A tryptophan on a β-strand is the landmark of this site, with aliphatic side chains nearby and charged loops on either side. The target is a DUF2577 family protein from Lactococcus, possibly a single domain of it, and the binder is a nanobody, numbered sequentially along its chain. Every structure and binding effect here is computed, not measured.

Target: MMKARGGSEQDYSDEVLGTVLSVSPLQIWIDAKQILTEDFLELSALVQENKIHVSLPVSSGGKAEGEITLWRGLQDGDTVRMLRVQKGQRFIVLERT

Starting binder: QVQLQESGGGLVQAGGSLRLSCAASGSLDGMNYNGWYRQAPGKEREFVAGIFKSGNTKYADSVKGRFTISRDNDTVYLQMNSLKPEDTAVYYCAALRVTGDSPDGLYEYWGQGTQVTVSS

Initially, the binder's CDR1 touches the target's Trp29, CDR2 lies over Leu21, Asp76 and Gly77, and CDR3 extends from Trp29 past Lys33 and Ile35. Each mutant is built on the best design so far, the working design, and compared with it.

When you put F52K and L96Q into the binder, predicted affinity falls. Phe52 in CDR2 rests against the target's Thr19, Leu21, Asp76 and Gly77, while Leu96 in CDR3 meets Leu21 and Trp29. The mutant cannot be placed reliably, but polar replacements probably suit this largely nonpolar patch poorly.

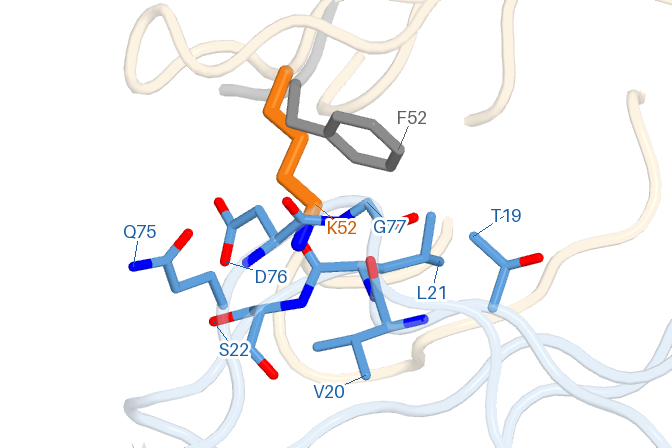
F52K is overlaid on the earlier pose near target Leu21 and Asp76, with the old side chain gray, the new one orange and target residues blue. These views use one predicted model apiece and draw its polar contacts as dashes; the text goes by what most predictions agree on, which may be fewer bonds.

Computed affinity also decreases following S54R and L96M. Ser54 in CDR2 hydrogen-bonds to the target's Asp76. Arginine could in principle pair with that carboxylate, yet no dependable pose emerges. It may be too long, or methionine may fit Trp29 less well than leucine.

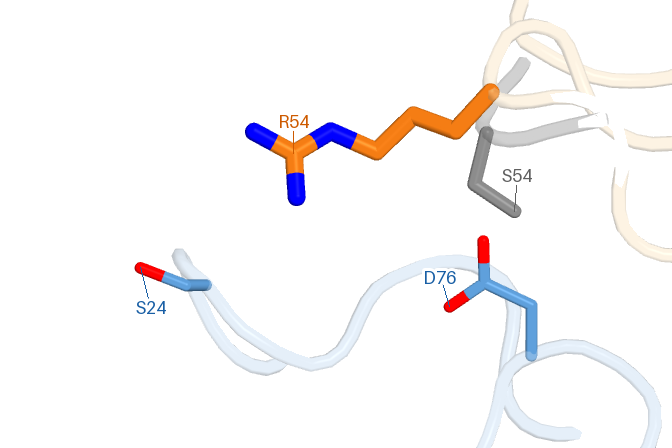
S54R is overlaid on the earlier pose near target Ser24 and Asp76.

The K58N, L106Q mutant reduces predicted binding. Lys58 in CDR2 lies against the target's Gly77 and hydrogen-bonds to Thr79, and Leu106 in CDR3 touches Lys33 and Gln34. The new pose is uncertain, though the amides plausibly lack lysine's reach and leucine's nonpolar surface.

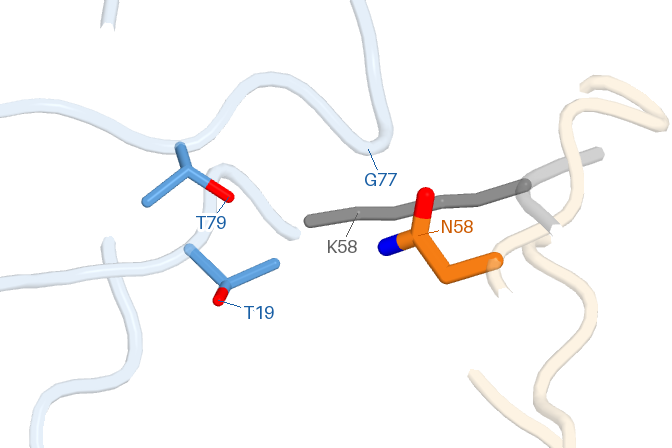
K58N is shown with target Gly77 and Thr79.

If D104Y and L106F are made, the binder is predicted to bind better. In CDR3, Asp104 has no lasting contact, whereas Tyr104 reaches the target's Gln34. Phe106 keeps leucine's contacts with Lys33 and Gln34 and adds Ile35. The rings probably bury more surface, and both enter the working design.

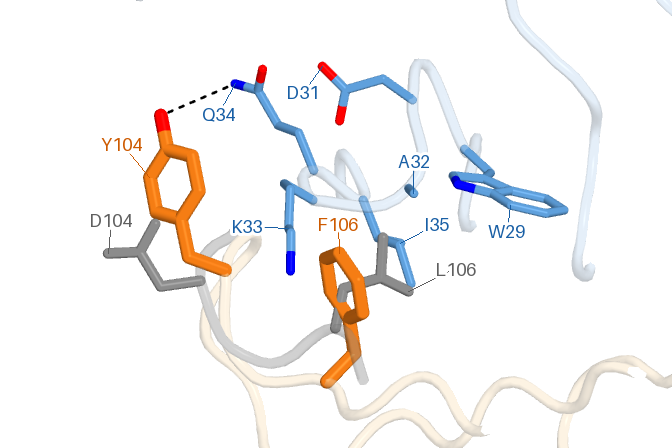
L106F and D104Y are shown with target Trp29, Lys33, Gln34 and Ile35.

Introduced together, S54Y and K58L are a large setback for modelled binding. They remove the serine that bonds to the target's Asp76 and the lysine that bonds to Thr79 and the Gly77 backbone. No reliable pose results, perhaps because tyrosine is too bulky and leucine's side chain cannot hydrogen-bond.

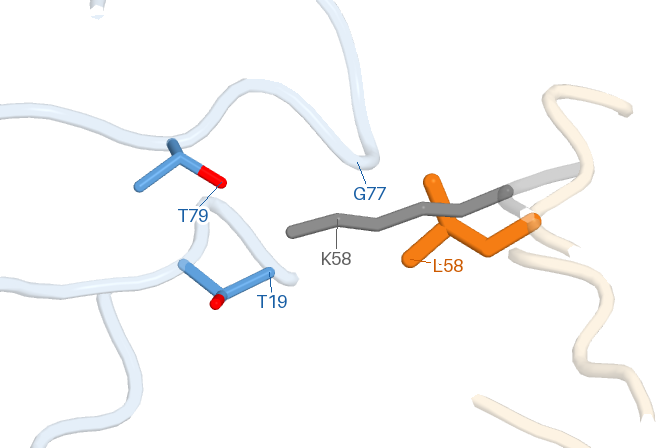
K58L is shown with target Gly77 and Thr79.

Taken as a whole, the Y33E, F52Y, F106L mutant is expected to bind more tightly than the working design. In CDR1, Glu33 gives up tyrosine's contact with the target's Trp29. The restored Leu106 now meets Trp29 and Ile35, and Tyr52 stays on Asp76 and Gly77 while leaving Thr19 and Leu21.

Elsewhere, the binder's Asn32 settles against the target's Leu21 and hydrogen-bonds to its backbone, and the binder's Asn56 gains a bond to Asp76. Lost are the binder-to-target contacts of Lys58 with Thr79, Pro103 with Phe40, and Tyr104 with Gln34. The binder seems to reseat itself, so no single change can take the credit. All three are carried forward.

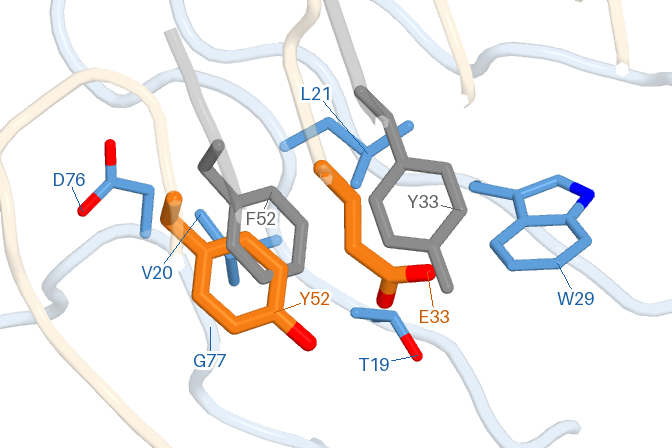
F52Y and Y33E are shown with target Leu21, Trp29, Asp76 and Gly77.

With Y52H and L106Y, predicted affinity drops sharply, and the binder has no convincing placement. Histidine offers a smaller, more polar ring to the target's Asp76 and Gly77, while tyrosine may crowd the space Leu106 now fills by Trp29 and Ile35.

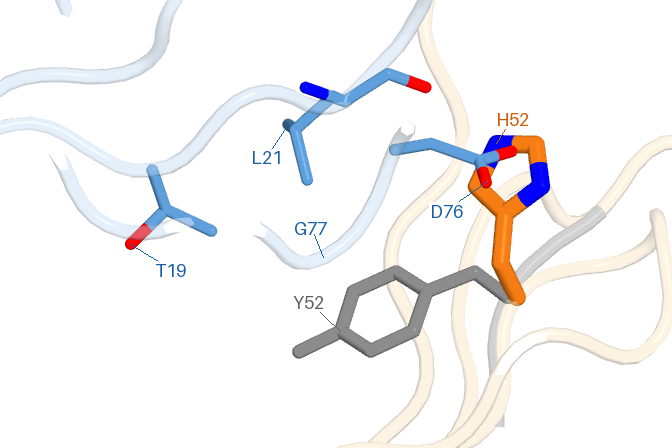
Y52H is overlaid on the earlier pose near target Leu21, Asp76 and Gly77.

Modelled affinity decreases greatly following N32Q and Y104F. Glutamine lengthens the side chain at the position bonded to the target's Leu21 backbone, and phenylalanine removes the hydroxyl from a ring now lying on Ile35 and Thr37. With the new pose unresolved, the cause is unclear, but even conservative changes can upset a close fit.

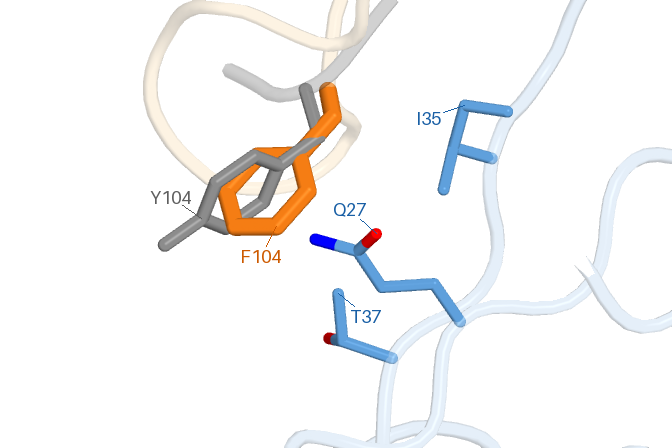
Y104F is shown with target Gln27, Ile35 and Thr37.

The Y52N, K53H, S54R mutant strongly reduces predicted binding. All three positions face the target's Asp76: Tyr52 leans on it, Lys53 only grazes it, and Ser54 bonds to it through both backbone and side chain. No trustworthy pose appears, and losing the ring and the compact serine seems likelier to matter than losing the lysine.

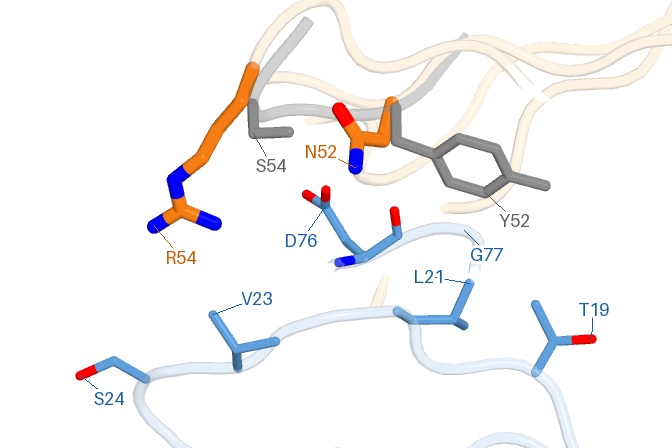
Y52N and S54R are overlaid on the earlier pose near target Leu21, Ser24 and Asp76.

If Y52F and K58S are made, the binder is expected to bind worse. Phe52 regains the target's Thr19 and Leu21, and Ser58 bonds to the Gly77 backbone. Serine escapes the like charge of the target's Arg72, but forfeits the salt bridge Lys58 now makes with Asp78. The binder's Asn32 also stops nestling against Leu21, and Tyr104 leaves Ile35 and Thr37. These losses apparently outweigh the local gains.

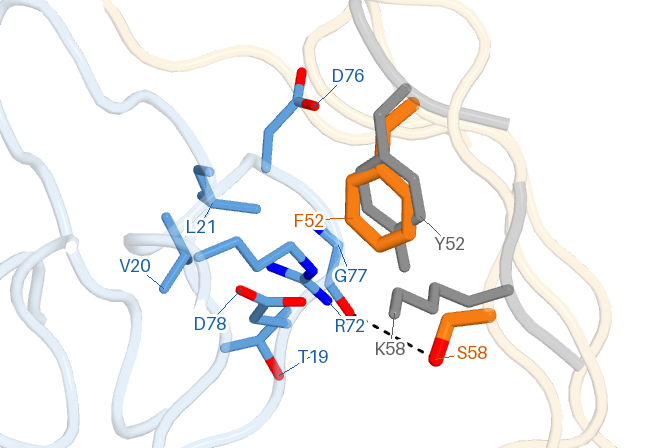
Y52F and K58S are shown with target Leu21, Arg72, Gly77 and Asp78.

Together, Y52V, N56S and L96I are a major setback for computed binding. Valine removes the ring over the target's Gly77, serine shortens the CDR2 residue that bonds to Gln75 and Asp76, and isoleucine reshapes the contact with Trp29. Any could contribute, and the pose is too uncertain to say which.

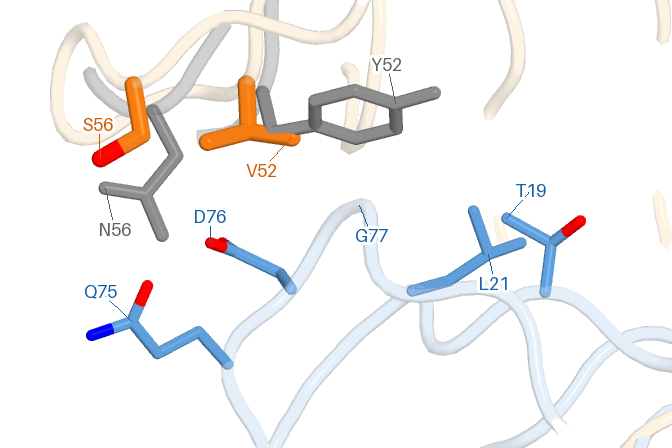
Y52V and N56S are overlaid on the earlier pose near target Gln75, Asp76 and Gly77.

The Y104M, E108Y mutant is predicted to bind far less tightly. A flexible chain replaces the ring on the target's Ile35 and Thr37, and CDR3 loses the negative charge beside the target's Lys33. Both are plausible costs, although no firm pose confirms them.

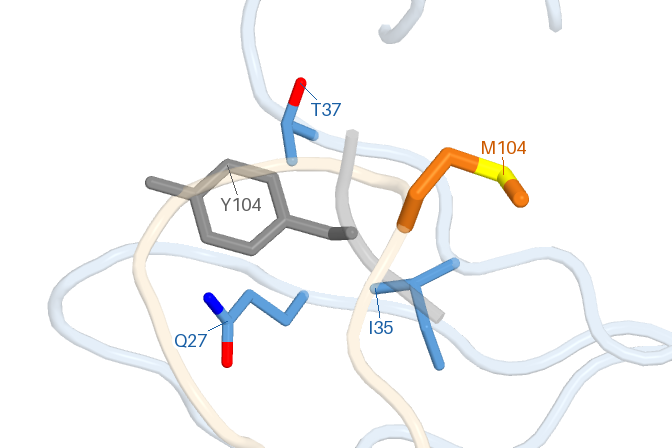
Y104M is overlaid on the earlier pose near target Ile35 and Thr37.

When you put in E33D, S54G and G105D, predicted affinity falls steeply and the pose becomes unreliable. Glu33 has no persistent target contact to lose. Glycine, however, removes the Ser54 hydroxyl that bonds to the target's Asp76, and aspartate may strain CDR3 where Gly105 skims Lys33 and Ile35.

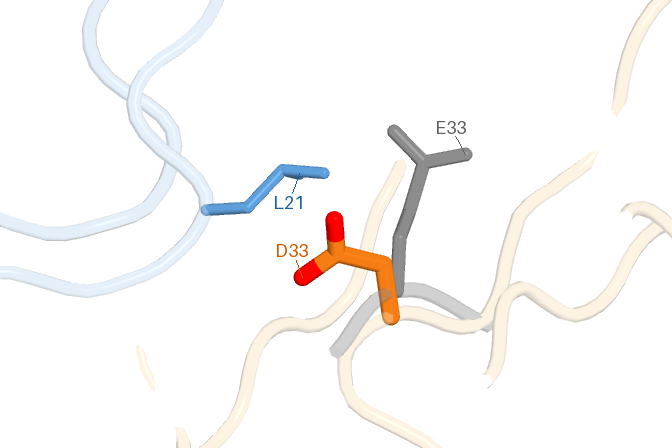
E33D is overlaid on the earlier pose near target Leu21.

Computed affinity decreases markedly following Y52F and S54A. Phe52 adds contact with the target's Leu21, and Ala54 keeps its backbone bond to Asp76. But the serine's side-chain bond to Asp76 disappears, as does one from the binder's Asn56. Covering a carboxylate while withdrawing its partners is a likely penalty.

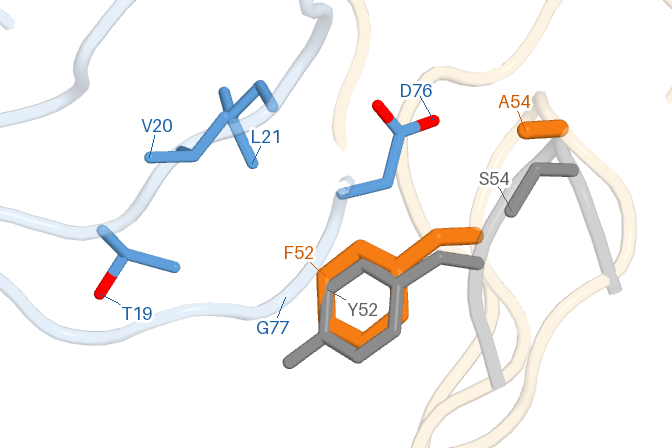
Y52F and S54A are shown with target Leu21, Asp76 and Gly77.

The V98I, Y107E mutant improves predicted binding. In CDR3, Ile98 touches the same target residues as valine, Leu21, Gln27 and Ile35, and its extra carbon may fill that space better. Neither tyrosine nor glutamate at 107 holds a lasting contact, so any effect there is unexplained, though the neighboring Leu106 gains the target's Lys33. Both changes join the working design.

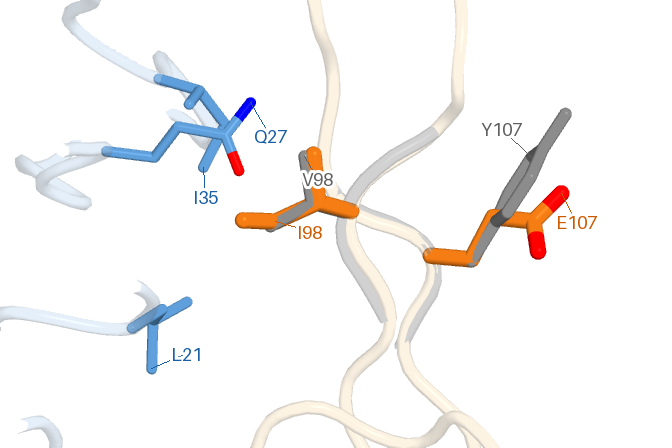
V98I and Y107E are shown with target Leu21, Gln27 and Ile35.

If Y52F and Y104H are made, the binder is modelled to bind worse. Phe52 adds the target's Thr19 to the contacts of Tyr52, but His104 keeps only Ile35 and lets go of Thr37. The binder's Lys58 moves away from Arg72 and loses its Asp78 salt bridge, and Leu106 leaves Lys33. Again, phenylalanine's wider contact comes with losses elsewhere.

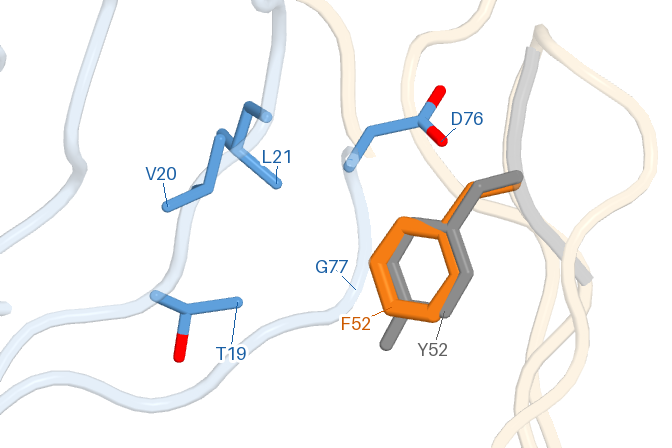
Y52F is shown with target Thr19, Leu21, Asp76 and Gly77.

The best design overall therefore carries Y33E, F52Y, V98I, D104Y and Y107E. It is predicted to bind far better than the starting binder, with moderate confidence in the modelled interface.

Final binder: QVQLQESGGGLVQAGGSLRLSCAASGSLDGMNENGWYRQAPGKEREFVAGIYKSGNTKYADSVKGRFTISRDNDTVYLQMNSLKPEDTAVYYCAALRITGDSPYGLEEYWGQGTQVTVSS

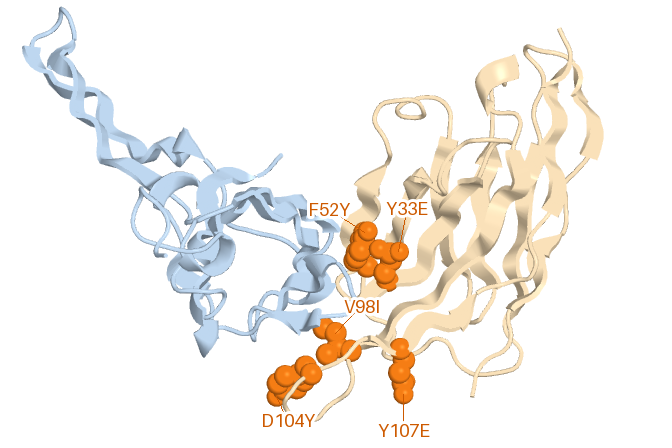
The final complex shows the target in pale blue and the binder in pale orange, with side chains that differ from the start as orange spheres.

Across the target's Leu21, Trp29 and Ile35, the predictions favor aliphatic side chains from the binder: Leu96, Ile98 and Leu106. They also favor Tyr104 over the target's Ile35 and Thr37, and Asn32 bonded to the Leu21 backbone. Around the target's Asp76 and Gly77, they favor the ring of Tyr52 and compact hydrogen-bond donors, Ser54 and Asn56. Opposite charges complete the site, with the binder's Lys58 by the target's Asp78 and its Glu108 by Lys33.

The predictions discourage enlarging Ser54 or removing its hydroxyl, shrinking the ring at 52, replacing Tyr104 or Lys58, and putting polar groups at 96 or 106. Since every mutant combines changes, these preferences are inferences from patterns rather than isolated effects.